# Nanobody substitutions against a cubilin CUB domain

The target was a CUB domain of human cubilin, a receptor involved in vitamin B12 uptake.

Target sequence: CGGNVYIHDADSAGYVTSPNHPHNYPPHADCIWILAAPPETRIQLQFEDRFDIEVTPNCTSNYLELRDGVDSDAPILSKFCGTSLPSSQWSSGEVMYLRFRSDNSPTHVGFKAKYSIA

Starting nanobody (VHH), 125 residues: EVQLVESGGGLVQPGGSLTLSCAASGFTVSSNYMAWYRQAPGKKRELVAGINSGGSTYYMDSVKGRFTISRDNAKNSVYLQMNSLRAEDTAVYYCATLYIYRRRGSPRLVFDLLWGQGTLVTVSS

Predicted complex (target, then binder):
Amino acid sequence: CGGNVYIHDADSAGYVTSPNHPHNYPPHADCIWILAAPPETRIQLQFEDRFDIEVTPNCTSNYLELRDGVDSDAPILSKFCGTSLPSSQWSSGEVMYLRFRSDNSPTHVGFKAKYSIA
Amino acid sequence: EVQLVESGGGLVQPGGSLTLSCAASGFTVSSNYMAWYRQAPGKKRELVAGINSGGSTYYMDSVKGRFTISRDNAKNSVYLQMNSLRAEDTAVYYCATLYIYRRRGSPRLVFDLLWGQGTLVTVSS
Repeated sequence: CGGNVYIHDADSAGYVTSPNHPHNYPPHADCIWILAAPPETRIQLQFEDRFDIEVTPNCTSNYLELRDGVDSDAPILSKFCGTSLPSSQWSSGEVMYLRFRSDNSPTHVGFKAKYSIA
Repeated sequence: EVQLVESGGGLVQPGGSLTLSCAASGFTVSSNYMAWYRQAPGKKRELVAGINSGGSTYYMDSVKGRFTISRDNAKNSVYLQMNSLRAEDTAVYYCATLYIYRRRGSPRLVFDLLWGQGTLVTVSS
């Protein structure tokens, strides 16, 4: 799971999902995506369908984490768990970092996010 | 060391078919963006087709329906199947991948495309 994605133009939208989506994600997942886009563009993530990641306090053990940059040292945009469908997320520039983690807790449908550029 | 080695180029008649191969080393193709670019003499290098780590594909308009990008994860390779070739498809074809690195003397990471050496495709009667 995970990997690098280049978003070519406004018509090149695509999807990032939790593993096995639309089936439940596996336990002990650790997936990292780096989304990249052309210069002078920004990346949007729009969440679709159901969102369900096992709830833990402050989303510490099961989560989808978004960062505004290329790695885990980049500023945090958002961190999600639970069942509320997140609102659209935006990078400030042409790169966004995503990390999905799960532990040995009960698993759920996870997420489906559409990436695009503006 | 990340390397991309293209092969499969050659001379082909208009309307013919050709399959290009790109063998990758130093990284896993299934975890990266892979693309084919081409450069005709005197012209800028242009994106032909791409395949993202999730498998979504992209094609330039002039090759849609004629070219297919695919990958073989077991062989760590990417392919470009080219059908219904035209004289305008004559070019050196390059395999490319997204490469994220820290520029020397800079605190910030950057991304850039890393290219292979290229393979020549000539379409002529």

The site centred on the target's N4–V5–Y6 strand, flanked by loop residues G3 and H8. Nearby lay a largely hydrophobic patch of I34, A36, V70 and V95, along with acidic D71 and E94 and aromatic Y115. Numbering is sequential along each chain and follows no antibody scheme.

In the starting model, the binder's CDR1 and CDR2 loops hydrogen-bonded to the strand, while CDR3 covered the patch. All structures and outcomes here were computed, and none was confirmed by experiment.

## The central strand and its surroundings

Round 1 introduced Y33Q/F111V into the starting design, and the variant was predicted to bind far worse. Binder Y33, in CDR1, had rested against target Y6 and H8 and hydrogen-bonded to H8. F111, in CDR3, had covered target Y6, A36, E94 and V95. The variant could not be placed reliably on the target. Losing two aromatic rings probably removed too much packing surface, though their shares could not be separated.

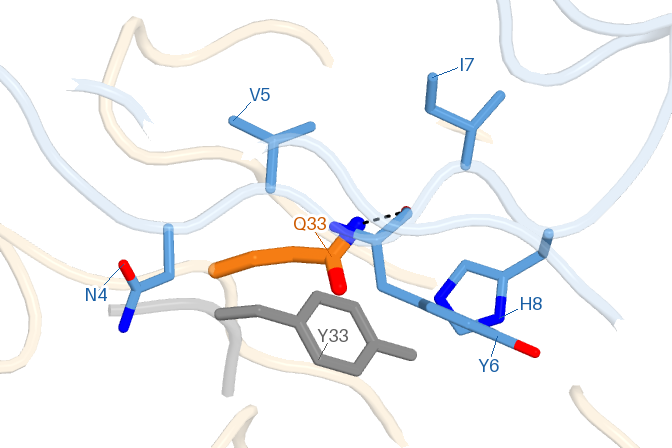
Y33Q near target Y6 and H8, with the old side chain gray, the new one orange and target residues blue. Throughout, dashed lines are the polar contacts of just the one model drawn; only those that persist from model to model count as bonds in the text.

Predicted binding was also far worse with N52S/L98K in round 2. In CDR2, N52 had lain against target V5 and hydrogen-bonded to the Y6 backbone, while CDR3 residue L98 had grazed target N4, V5 and A36. No dependable arrangement emerged. Serine may have been too short for that bond, and lysine may have brought a charge into poorly hydrated surroundings.

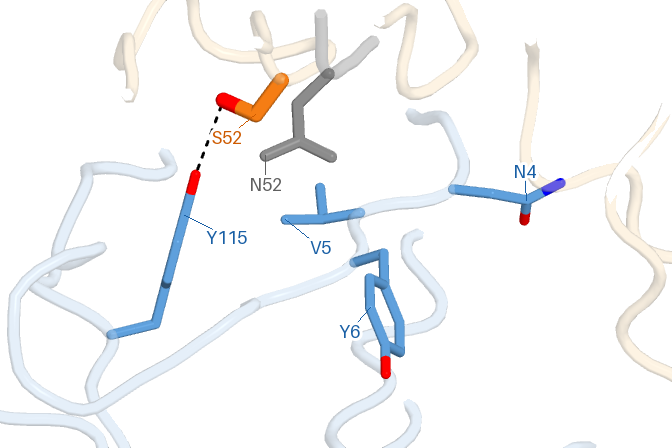
N52S beside target N4, V5, Y6 and Y115.

Round 3, Y33I/S53Y, gave a design predicted to bind much worse than the start. CDR2 residue S53 had fitted against target G3 and hydrogen-bonded to the N4 backbone. The new binding geometry was uncertain, but tyrosine plausibly crowded this close approach, and isoleucine lacked the ring and hydroxyl of binder Y33.

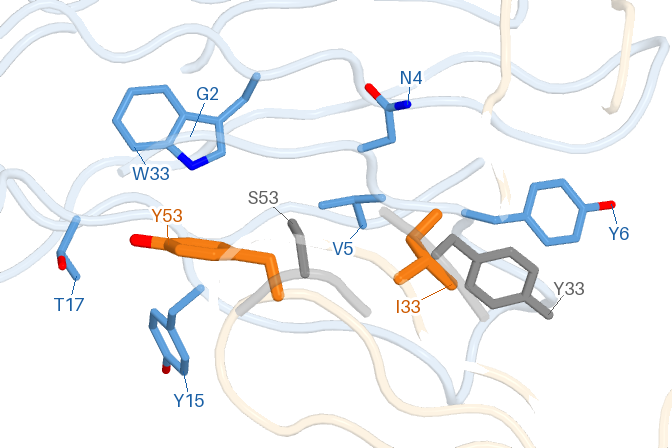
S53Y/Y33I with target N4, V5, Y6, Y15 and W33.

With N52K/F111M, round 4 was again predicted to bind far worse, leaving the starting design in place. The model found no convincing position for the binder. A long, charged lysine seemed a poor stand-in for the compact amide at the target's Y6 backbone, and methionine, although hydrophobic, offered no flat face like that of binder F111.

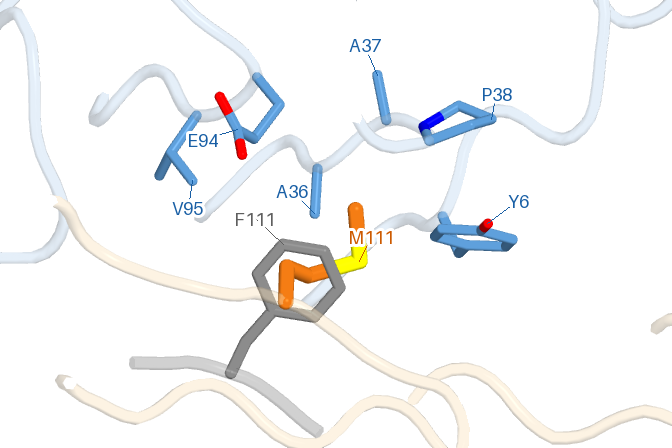
F111M among target Y6, A36, E94 and V95.

## CDR2 and the aromatic contacts

In round 5, the CDR2 pair S56T/T57I was predicted to bind better and became the best design so far. Position 56 only brushed target Y115 before and after, and position 57 had no stable target contact with either residue. Elsewhere, binder L98 settled against target A36, while Y33 and Y58 lost their contacts with target H8. The local contacts did not explain the gain; the new side chains may have adjusted how the loop sat.

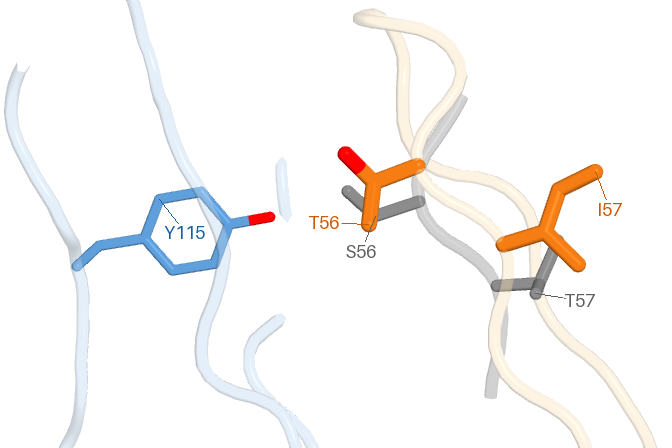
S56T/T57I near target Y115.

Round 6 added Y33Q/Y58Q to that design and made predicted binding far worse. Binder Y33 had been leaning on target Y6, with a backbone hydrogen bond to N4, whereas Y58 in CDR2 had only skimmed target S12. The complex could no longer be modelled with confidence. This second loss involving Y33Q suggested that the ring mattered, although the substitution had a partner both times.

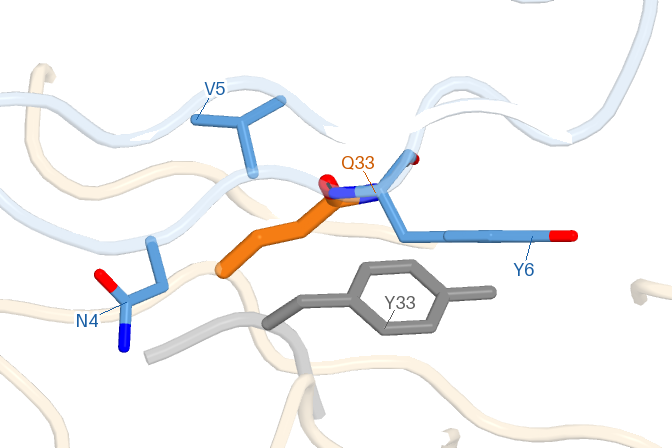
Y33Q alongside target N4, V5 and Y6.

The round 7 variant, N32Y/L113A, was predicted to bind much worse than the best design so far. CDR1 residue N32 had touched and hydrogen-bonded to target N4, and CDR3 residue L113 had pressed against target Y6. Without a reliable new structure, the likely reasons were that tyrosine disrupted a compact pairing of asparagines, that alanine fell short of the target ring, or both.

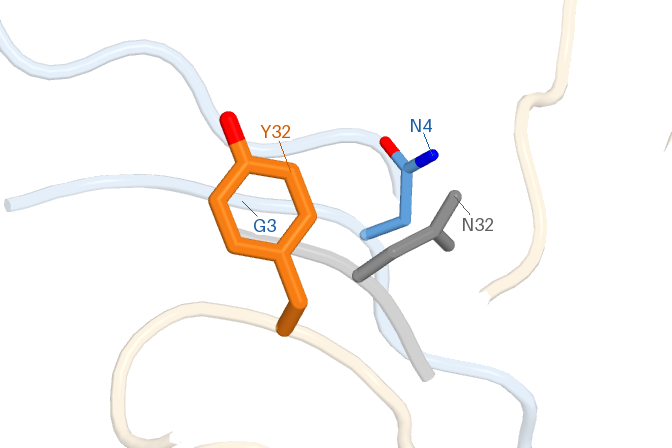
N32Y next to target G3 and N4.

S53R/F111Y followed in round 8, with far worse predicted binding and no settled placement on the target. Arginine may have been too large for the space beside target G3 and N4, as tyrosine may have been earlier. At binder position 111 the ring remained, but its added hydroxyl might have been costly to bury near target A36 and V95.

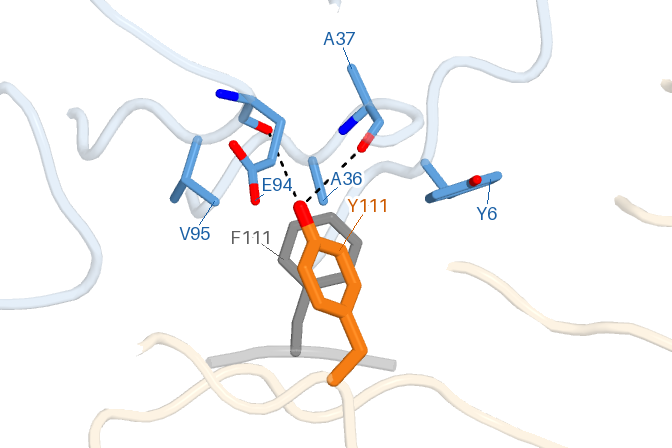
F111Y with target Y6, A36, E94 and V95.

Round 9 tested T56S/L113I, which was predicted to bind about as well as the best design so far and was not carried forward. Binder S56 remained peripheral, lightly meeting target G14 and Y15 as well as Y115. I113 kept the contact with target Y6, and binder Y58 regained target H8. Unless opposing effects cancelled, both positions appeared to tolerate a similar side chain.

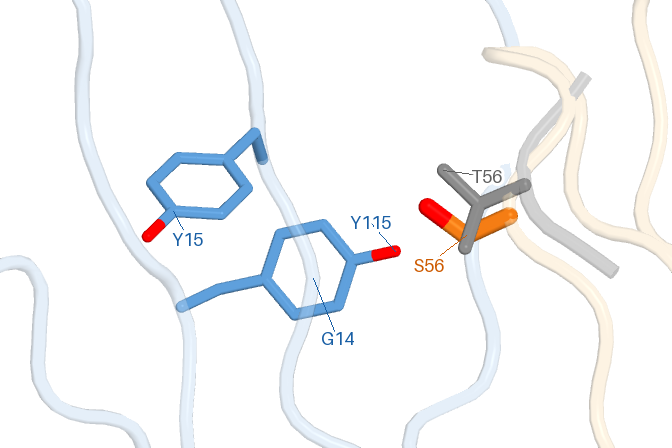
T56S near target G14, Y15 and Y115.

## The hydrophobic patch and the strand backbone

For L98F/I100V in round 10, the prediction was far worse binding. In CDR3, L98 had contacted target N4, Y6 and A36; F98 kept N4 and A36 but exchanged Y6 for I34. Binder position 100 meanwhile shifted from target I34 to V70. Binder N32 lost its packing against target N4, although Y33 and Y58 recovered their contacts with target H8. Redistributing bulk in CDR3 apparently disturbed the fit in a way those recovered contacts could not offset.

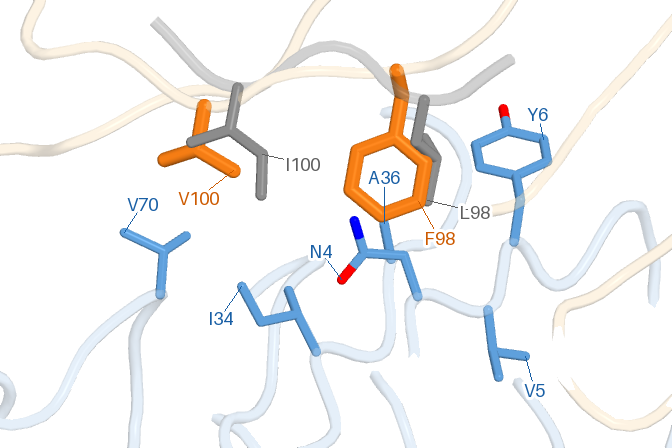
L98F/I100V among target N4, Y6, I34, A36 and V70.

Round 11 brought N52T/Y58F, also predicted to bind far worse. No trustworthy complex was obtained. Threonine is polar, but shorter than asparagine and branched close to the main chain, so it may have missed the target's Y6 backbone. Binder Y58 had made only glancing contact with target S12, making its lost hydroxyl the less likely cause.

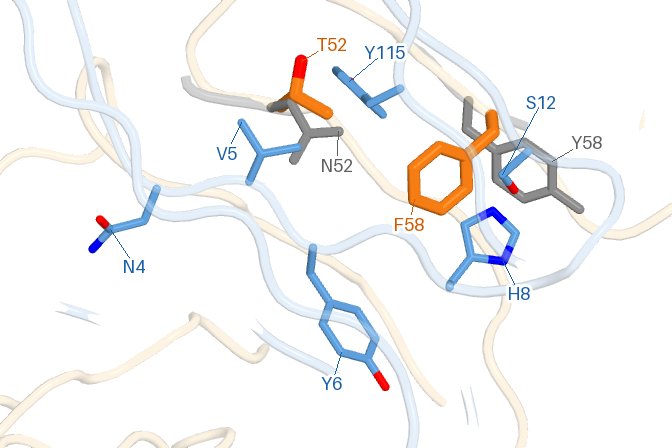
N52T/Y58F with target V5, Y6, H8 and S12.

N52S/L98Y, in round 12, was predicted to bind much worse, so the round 5 design stayed. The binder's position was again unresolved. Serine may have given up the hydrogen bond to target Y6, and tyrosine may have overfilled the space between target N4, Y6 and A36, consistent with the earlier phenylalanine variant.

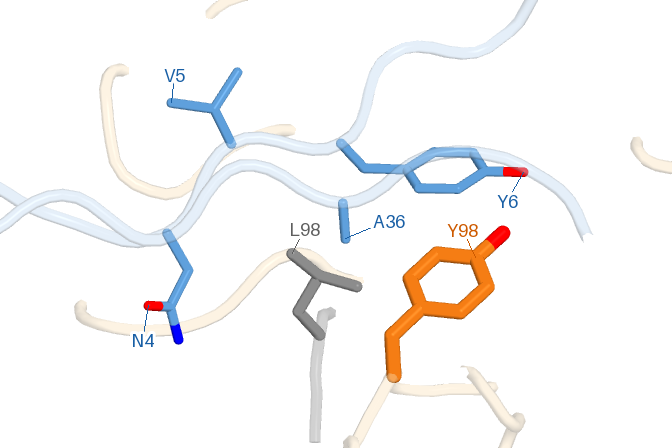
L98Y beside target N4, V5, Y6 and A36.

## Around target V5 and Y115

Round 13 introduced S31N/G54V, which was predicted to bind better and became the best design so far. In CDR1, N31 preserved the backbone hydrogen bond that serine had made with target N4. In CDR2, G54 had lacked any lasting contact, whereas V54 nestled against target V5 and Y115. Binder S53 also gained packing against target N4, and T56 formed a hydrogen bond to Y115. Filling an unused hydrophobic space was a plausible explanation, though valine was never tested apart from N31.

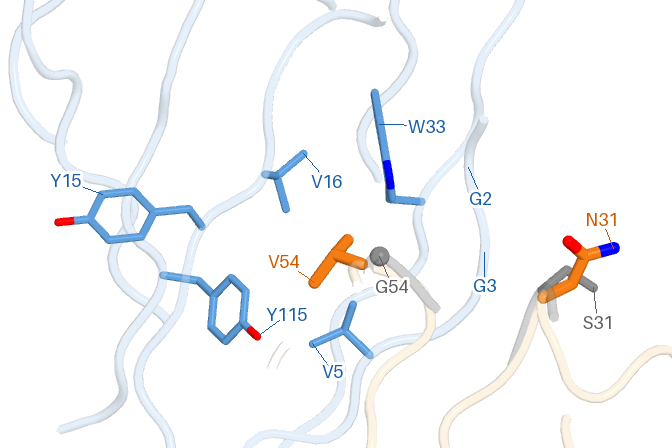
G54V/S31N with target G3, V5, Y15 and Y115.

## CDR3 and the strand edge

Built on that design, S53T/F111I in round 14 was predicted to bind far worse. Binder T53 retained contact with target G3 and a hydrogen bond to the N4 backbone, but lost the backbone-to-backbone bond and the packing with N4. I111 still reached target A36 and V95, but no longer Y6 or E94. Both new residues branch near the main chain, which may have hindered the close approach at 53 and limited the reach at 111.

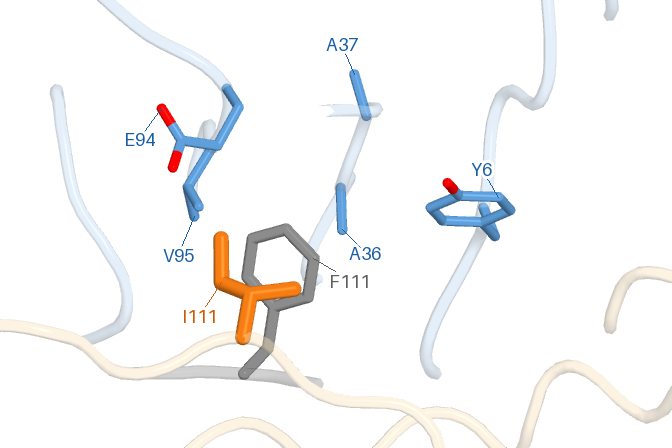
F111I among target Y6, A36, E94 and V95.

Far worse binding was likewise predicted for N52V/F111Q in round 15, which yielded no credible binding geometry. Valine's side chain could not make the hydrogen bonds that binder N52 had been forming with the target's Y6 backbone and Y115. Glutamine put a flexible polar group where a ring had covered target A36 and V95. Either mismatch could have been responsible.

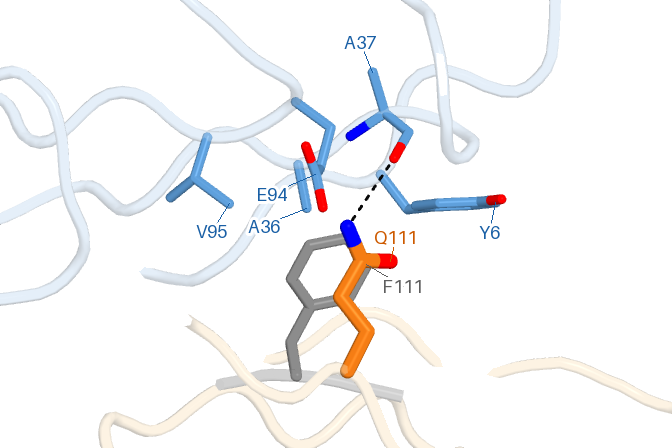
F111Q near target Y6, A36, E94 and V95.

Round 16 combined Y33T/S53T, and the result was predicted to bind much worse. Binder T33 kept its backbone bond to target N4, touched V5, Y6 and H8, and hydrogen-bonded to the Y6 backbone. However, T53 retained only target G3, binder N52 lost its hold on V5 and Y6, and N32 lost its packing with N4. New contacts from binder Y58 to target D11 and from I100 to N4 did not compensate. The loss of CDR2's grip on the strand seemed to outweigh everything gained.

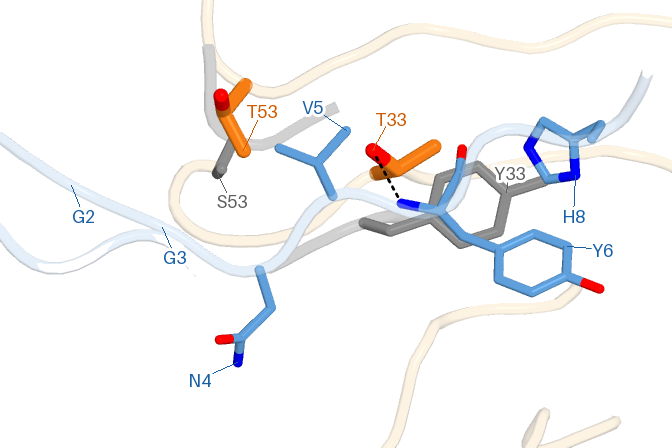
S53T/Y33T along target G3, N4, V5, Y6 and H8.

In round 17, V110T/D112E was predicted to bind better and was kept. Within CDR3, position 110 only grazed target V70 as either valine or threonine, and neither acid at 112 held a persistent target contact. The contacts therefore left the gain unexplained. A more polar residue at 110 or a longer one at 112 might have favored a suitable loop shape.

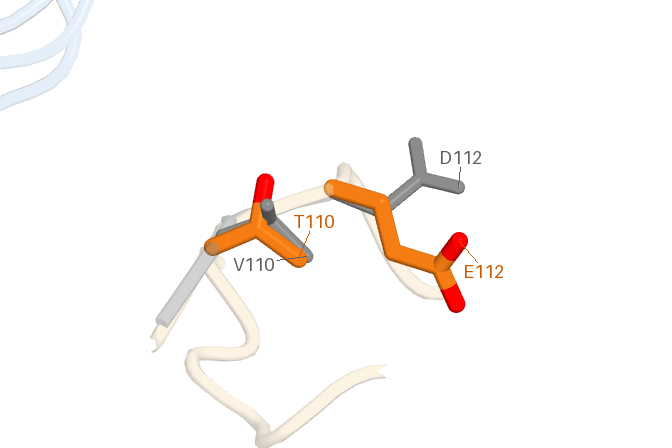
V110T/D112E, with no target residue close enough to be drawn.

## The whole interface

The round 17 design was the overall best. It carried S31N/G54V/S56T/T57I/V110T/D112E, had a confidently modelled interface and was predicted to bind far better than the start.

Final sequence: EVQLVESGGGLVQPGGSLTLSCAASGFTVSNNYMAWYRQAPGKKRELVAGINSVGTIYYMDSVKGRFTISRDNAKNSVYLQMNSLRAEDTAVYYCATLYIYRRRGSPRLTFELLWGQGTLVTVSS

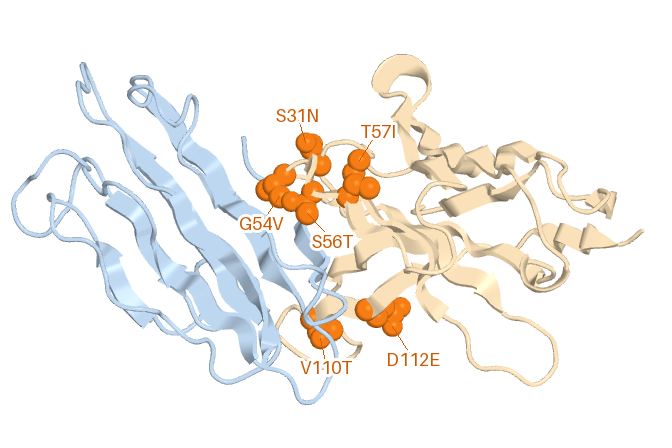
The final complex, with the target pale blue, the binder pale orange and side chains that differ from the start as orange spheres.

The predictions favored a close, hydrogen-bonded fit along the target's N4–V5–Y6 strand. Binder positions 31, 33 and 53 supplied backbone bonds, with compact amides at 32 and 52, tyrosine at 33 and a small serine at 53. Beside them, the preferred design had a small hydrophobic residue at 54 against target V5 and Y115, and threonine at 56 bonding to Y115.

In CDR3, the predictions favored hydrophobic side chains of particular shapes: L98 and F111 at target A36, I100 at I34, L109 at V70, and leucine or isoleucine at 113 against Y6. Extra contact with target H8 did not track with better predicted binding.

The changes to avoid, by these predictions, were replacing binder N32, Y33, N52 or F111, enlarging S53, and putting lysine or an aromatic ring at 98. Because substitutions always came in pairs, each of these preferences remained an inference. Every predicted gain came from preserving the core side chains and changing residues around their edge.